The target is UPF0235 protein glr3835, from the cyanobacterium Gloeobacter violaceus. Its binding site combines a C-terminal helix, neighboring loops and a proline-rich stretch near the N-terminus.

Target sequence: MRSPLPPMPDPEAFPPGAVSVDAGGITLTVWAQPRASCSEVVGWQQNAFKVRLAAPPVEGKANAECVALIAAFFGVPRRQVSLVQGQQGRHKKIRIEAPADLLLVALQKLS

The starting design, a helical minibinder of 93 residues: SLLEDLVYRAVKKLGRAESEDDREYLFRLSRNIMRDLLKEVSPRQRREGLELLKELFEEKKGEMSEENREIVRRFIRETEELIREANEEDDRQ

Predicted complex (target, then binder):
């Protein structure tokens, strides 16, 4: 007989302010750093989910690449990922609309 | 363990999916997480996770629609393939 489902992963297991959970998913604090060579997820750094972006940091291209990279990391459709804060800055808040418990499991491997 | 957490949550969500869009979406999300987690564990843990997945499916399949049974069977098959890939990657190490 298997145990009941494990408790939902605790968002406080992540850096302070980096992850918040709500009714439809999570909101992730992202630190986006432009880079010449490639776009990639770095991991947790300075209380944020750090990514490197190949796109230039202008005209929404970096924002679109950031959203695409986050969608690819979680394997969710791009329309379920949106930039909700930080359009002009390096620190962004990205919303992911998907089952929060699965998203948190995916994030815990980086801790 | 995170792998066991994924197995329990994936079977529950796939077993309760109510549309083809939800089934496919939940399958892709679960598979992507599985691929990543399998890289972080030993071959023994991979086998134990697959065994748990199969056992849980057998326990719960009577509560599922045929469409949900089939997507969980697909998840099992793709997990087997992901385990083979992870084991081969370890061997190239």
């Amino acid at each position: 007989m298997r145990s009941p489902l494990p408790p939902m992963p605790d968002p406080e297991a992540f850096p302070p302010g980096a992850v918040s959970v709500d009714a439809g998913g999570i909101t992730l604090t992202v630190w986006a750093q432009p880079r010449a060579s490639c776009s990639e997820v770095v991991g947790w750094q300075q209380n944020a989910f750090k990514v490197r972006l190949a796109a230039p940091p202008v005209e929404g291209k970096a924002n679109a690449e950031c959203v695409a990279l986050i969608a690819a990391f979680f394997g969710v459709p791009r329309r379920q990922v949106s930039l909700v804060q930080g359009q002009q800055g390096r620190h962004k808040k990205i919303r992911i609309e998907a089952p929060a418990d699965l998203l948190l499991v995916a994030l815990q491997k980086l801790s | 363990s995170l792998l066991e957490d994924l197995v329990y949550r994936a079977v529950k969500k796939l077993g309760r999916a109510e549309s083809e869009d939800d089934r496919e979406y939940l399958f892709r999300l679960s598979r992507n997480i599985m691929r990543d987690l399998l890289k972080e564990v030993s071959p023994r843990q991979r086998r134990e996770g697959l065994e748990l997945l199969k056992e849980l499916f057998e326990e719960k399949k009577g509560e599922m629609s045929e469409e949900n049974r089939e997507i969980v069977r697909r998840f099992i098959r793709e997990t087997e393939e992901l385990i083979r890939e992870a084991n081969e990657e370890d061997d190239r190490q």

The binder's first helix lies against target P6, D101 and L102, while its second runs from target P77 to K109. All structures and outcomes here are in silico predictions, with nothing measured. Each mutant is made from, and compared with, the best design so far, called the incumbent.

## Y8→Q + R9→N + L52→Y

What does Y8→Q + R9→N + L52→Y do? In helix 1, Y8 rests on target P6, while R9 forms a salt bridge with target D101 and hydrogen-bonds to the target backbone at P6 and P7. L52, in helix 3, has no steady contact.

The predicted effect is negative, and the mutant cannot be placed reliably on the target. Lost helix 1 packing may contribute, but no single mutation can be blamed.

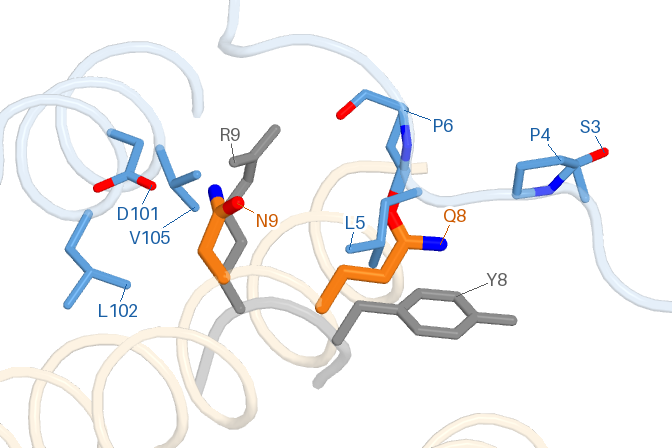
R9→N and Y8→Q near target P6 and D101, with old side chains gray, new ones orange and target residues blue. Dashes in these pictures mark polar contacts in a single prediction; the text counts only contacts that most of the models share.

## L2→W + R9→M + K13→R

How does helix 1 take L2→W + R9→M + K13→R? L2 touches target Q108, R9 and K13 both pair with target D101, and K13 also lies against target P99 and L102.

The combination is predicted to be neutral. W2 and M9 both reach target P9 and V105, and R13 keeps the lysine's contacts. Added nonpolar packing may offset the loss of R9's polar bonds.

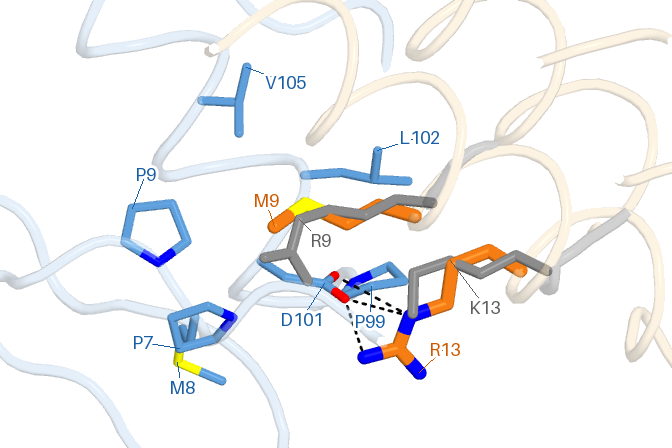
R9→M and K13→R beside target P9, P99 and D101.

## R9→S + K13→F + E55→W

What if both partners of target D101 go, in R9→S + K13→F + E55→W? E55, in helix 3, starts with no lasting contact.

Predicted affinity is about the same. S9 touches target L102, F13 covers target P99, D101 and L102, and W55 meets target M1. These salt bridges appear replaceable, at least alongside new packing.

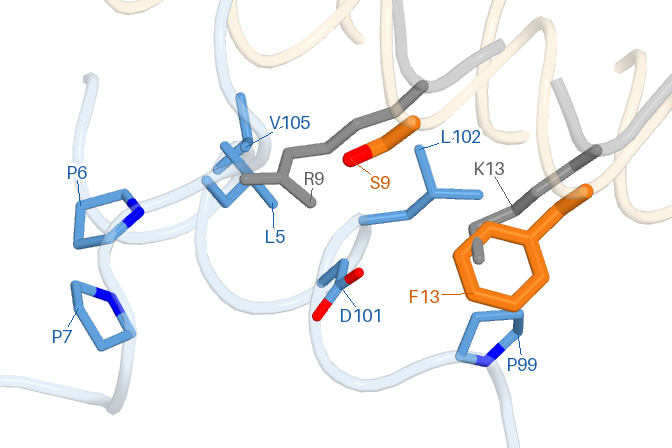
R9→S and K13→F with target P99, D101 and L102.

## R28→I

Does R28→I matter, when this helix 2 arginine only grazes target G75?

It is predicted to be deleterious, and no dependable binding pose emerges. The arginine's marginal contact does not explain the result.

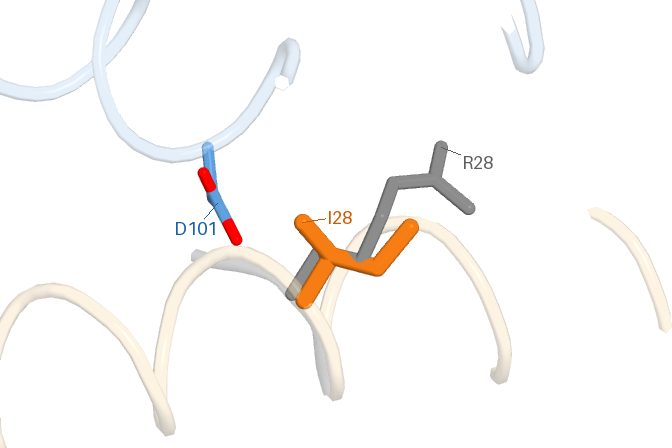
R28→I with target D101, the old binder overlaid on the new pose.

## K13→H

What comes of K13→H? The lysine lies across target P99 and L102, pairing its charge with target D101.

Predicted affinity is far higher, and this mutant becomes the incumbent. H13 packs against all three residues and hydrogen-bonds to D101. Nearby, binder K12 gains a salt bridge to target D101, and binder R9 reaches target L102. A compact polar ring probably suits a spot where an acid adjoins nonpolar side chains.

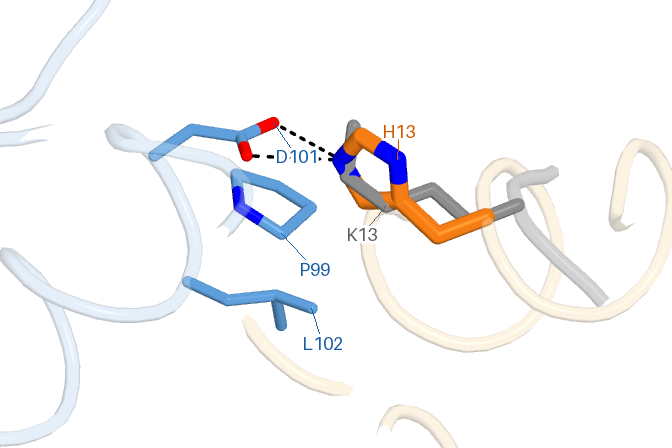
K13→H among target P99, D101 and L102.

## H13→Y

How does a larger ring compare, in H13→Y? The histidine contacts target P99 and L102 and hydrogen-bonds to target D101.

The predicted effect is negative. Y13 keeps those interactions, but binder R9, K12 and L29 lose contacts with target L102, D101 and L103, respectively. The longer side chain may shift how the surrounding helices sit.

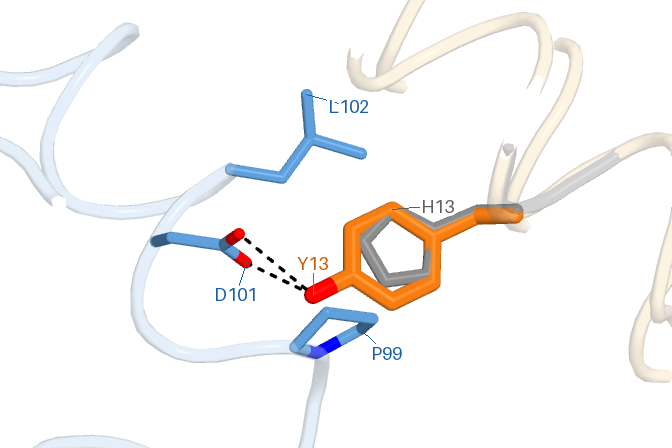
H13→Y among target P99, D101 and L102.

## L6→M

What does L6→M change in helix 1, where the leucine just brushes target L102 and V105?

The swap is predicted to be neutral. M6 settles against target L102, while binder L2 loses target Q108. Small gains and losses may cancel.

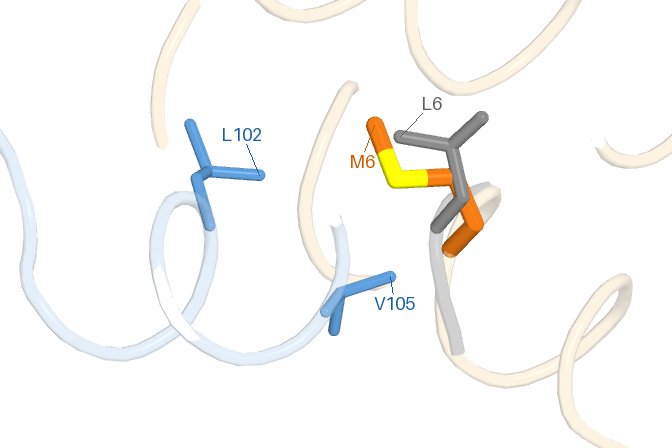
L6→M next to target L102 and V105.

## E40→Y

How does E40→Y fare, given that this helix 2 glutamate forms a salt bridge with target K109?

Predicted affinity hardly moves. Y40 leans on the same lysine, suggesting that packing serves about as well as charge pairing here.

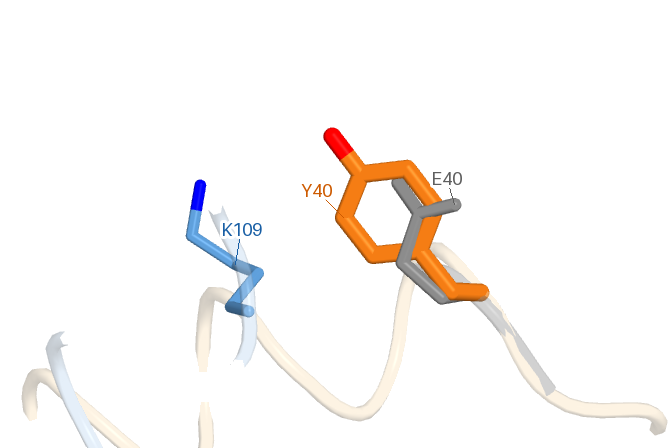
E40→Y beside target K109.

## K12→V

What happens with K12→V? In the incumbent, this helix 1 lysine touches target L5 and pairs with target D101.

The predicted effect is negligible. V12 keeps the L5 contact without the salt bridge, so that bridge is unlikely to explain the gain from K13→H.

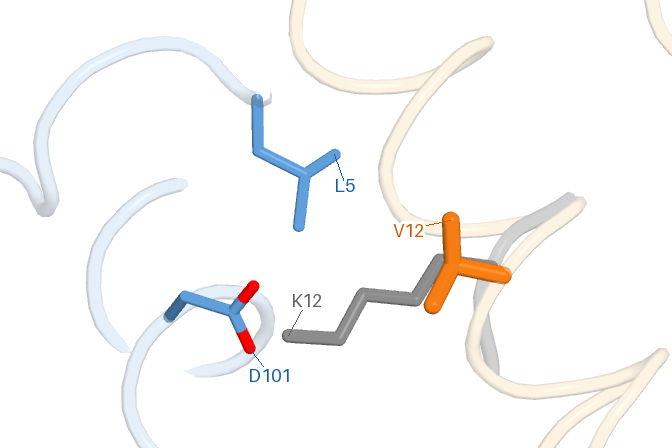
K12→V with target L5 and D101.

## Y25→M

What does Y25→M do in helix 2? The tyrosine lies over target V76, P77, Q80, A98 and P99, a patch made mostly of loops.

Predicted affinity is slightly higher, and M25 joins H13 in the incumbent. M25 itself touches only target P77 and A98, but binder L29 gains target V76, and binder N32 hydrogen-bonds to the backbone of target F73. A slimmer, flexible side chain may let the helix settle better.

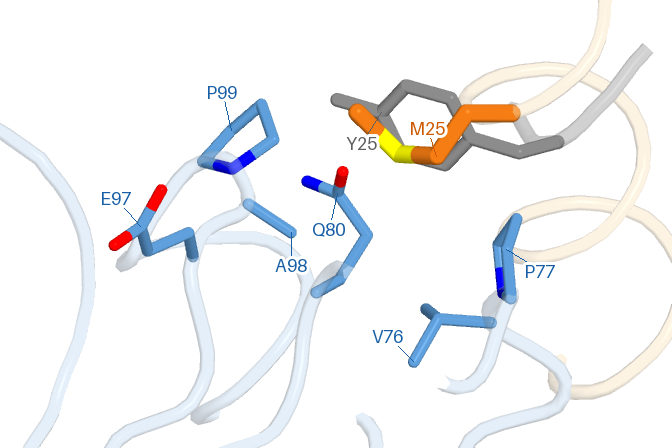
Y25→M against target V76, P77, A98 and P99.

## M25→W

How does M25→W play out, where the methionine rests on target P77 and A98?

The mutation is predicted to be deleterious. W25 adds packing on target P99 and a hydrogen bond to target Q80, yet binder N32 loses its bond to target F73. Like tyrosine, this bulky ring may make local contacts at the expense of the fit farther along the helix.

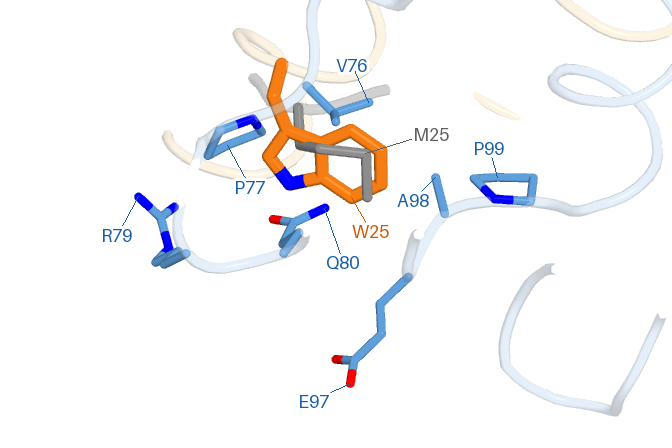
M25→W against target P77, Q80, A98 and P99.

## D36→Y

What follows from D36→Y? This helix 2 aspartate sits against target K109 and forms a salt bridge with it.

Predicted affinity is lower. Y36 still touches the lysine but cannot balance its charge. The salt bridge probably matters more here than at binder position 40, where tyrosine is tolerated.

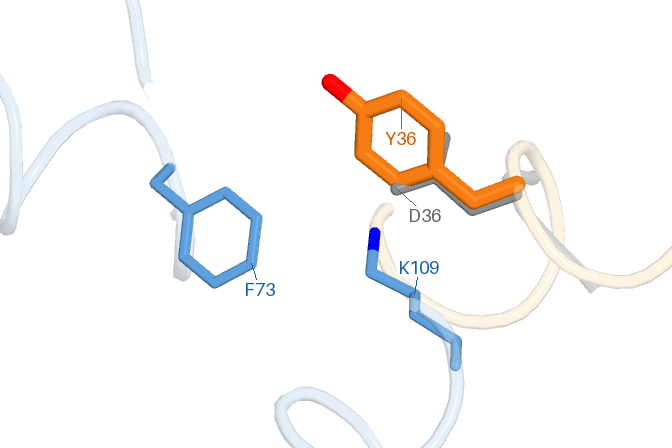
D36→Y with target F73 and K109.

## R9→L + H13→N + R28→N

What is the joint effect of R9→L + H13→N + R28→N? R9 and H13 both bond to target D101, R9 also holds the target backbone at P6 and P7, and R28 skims target G75 and P77.

Together they are predicted to be neutral. L9 lies against target P6, D101 and L102, N13 retains the hydrogen bond to D101, and N28 stays peripheral. Asparagine may stand in for histidine as a compact donor, though it is not tested alone.

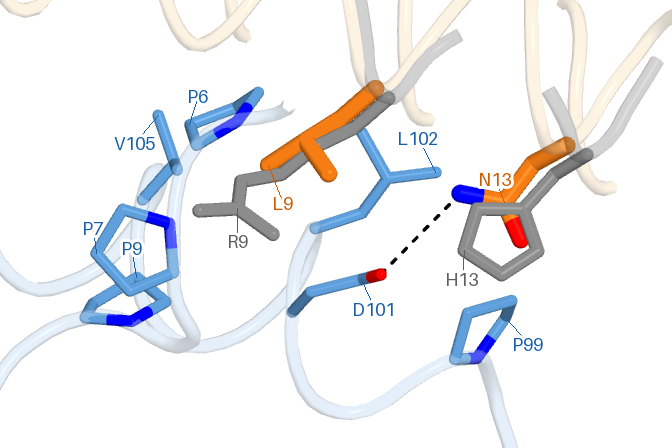
R9→L and H13→N near target P6, P99, D101 and L102.

## R9→L

What about R9→L alone, which removes the arginine's salt bridge to target D101 and its bonds to the target backbone?

Predicted affinity is essentially unchanged. L9 contacts target L5, D101 and L102, while binder E4 and D5 pair with target R2. Either the arginine's polar bonds contribute little or these contacts compensate.

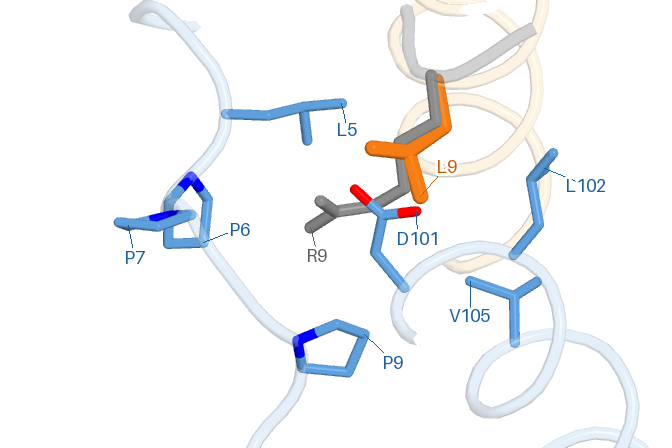
R9→L near target L5, D101 and L102.

## D5→T + R28→G + E40→M

Where does D5→T + R28→G + E40→M lead? D5, in helix 1, touches target P6. R28 lies at the fringe by target G75 and P77, and E40 has no stable partner in this incumbent.

The predicted effect is positive, and all three mutations are kept. T5 contacts target P6 and P9, while G28 and M40 make only glancing contact. Binder M25 gains target P99, and binder L29 forms a backbone-to-backbone hydrogen bond with target G75. Glycine may let helix 2 approach that loop, and threonine may suit the prolines, but their contributions cannot be separated.

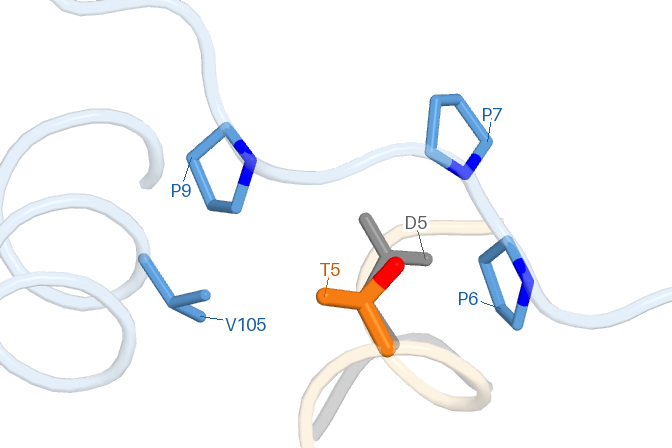
D5→T beside target P6, P7 and P9.

## What this target wants

The best design carries D5→T + K13→H + Y25→M + R28→G + E40→M. It has a confidently modelled interface and far higher predicted affinity than the start.

Its sequence: SLLETLVYRAVKHLGRAESEDDREMLFGLSRNIMRDLLKMVSPRQRREGLELLKELFEEKKGEMSEENREIVRRFIRETEELIREANEEDDRQ

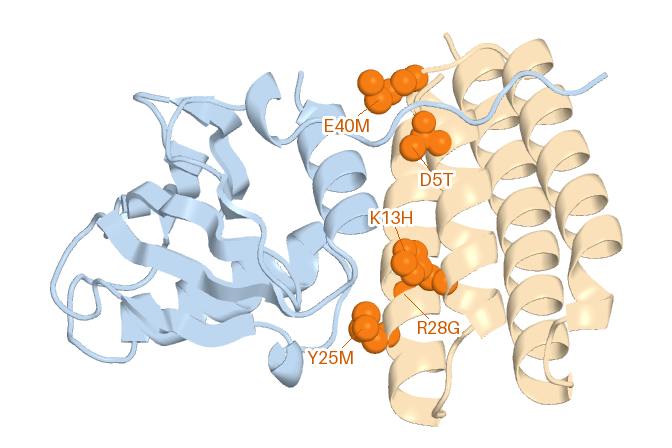
The whole final complex, with the target pale blue, the binder pale orange and side chains that differ from the start as orange spheres.

In helix 1, the predictions most clearly favor histidine at position 13, packing on target P99 and L102 while hydrogen-bonding to D101. Binder T5, Y8 and R9 line the proline-rich stretch, although positions 9 and 12 each tolerate a nonpolar replacement.

In helix 2, they lean toward flexible methionine at position 25 and favor aspartate at 36, opposite target K109. Between them, binder L26, L29 and I33 supply nonpolar packing, though none is varied. Binder T5, G28 and M40 are favored as a set.

The predictions argue against tyrosine in place of H13 or D36, tryptophan at 25, isoleucine at 28, and the combination Y8→Q + R9→N + L52→Y. At the positions tested singly, a larger ring brings no predicted gain, even when it touches more of the target.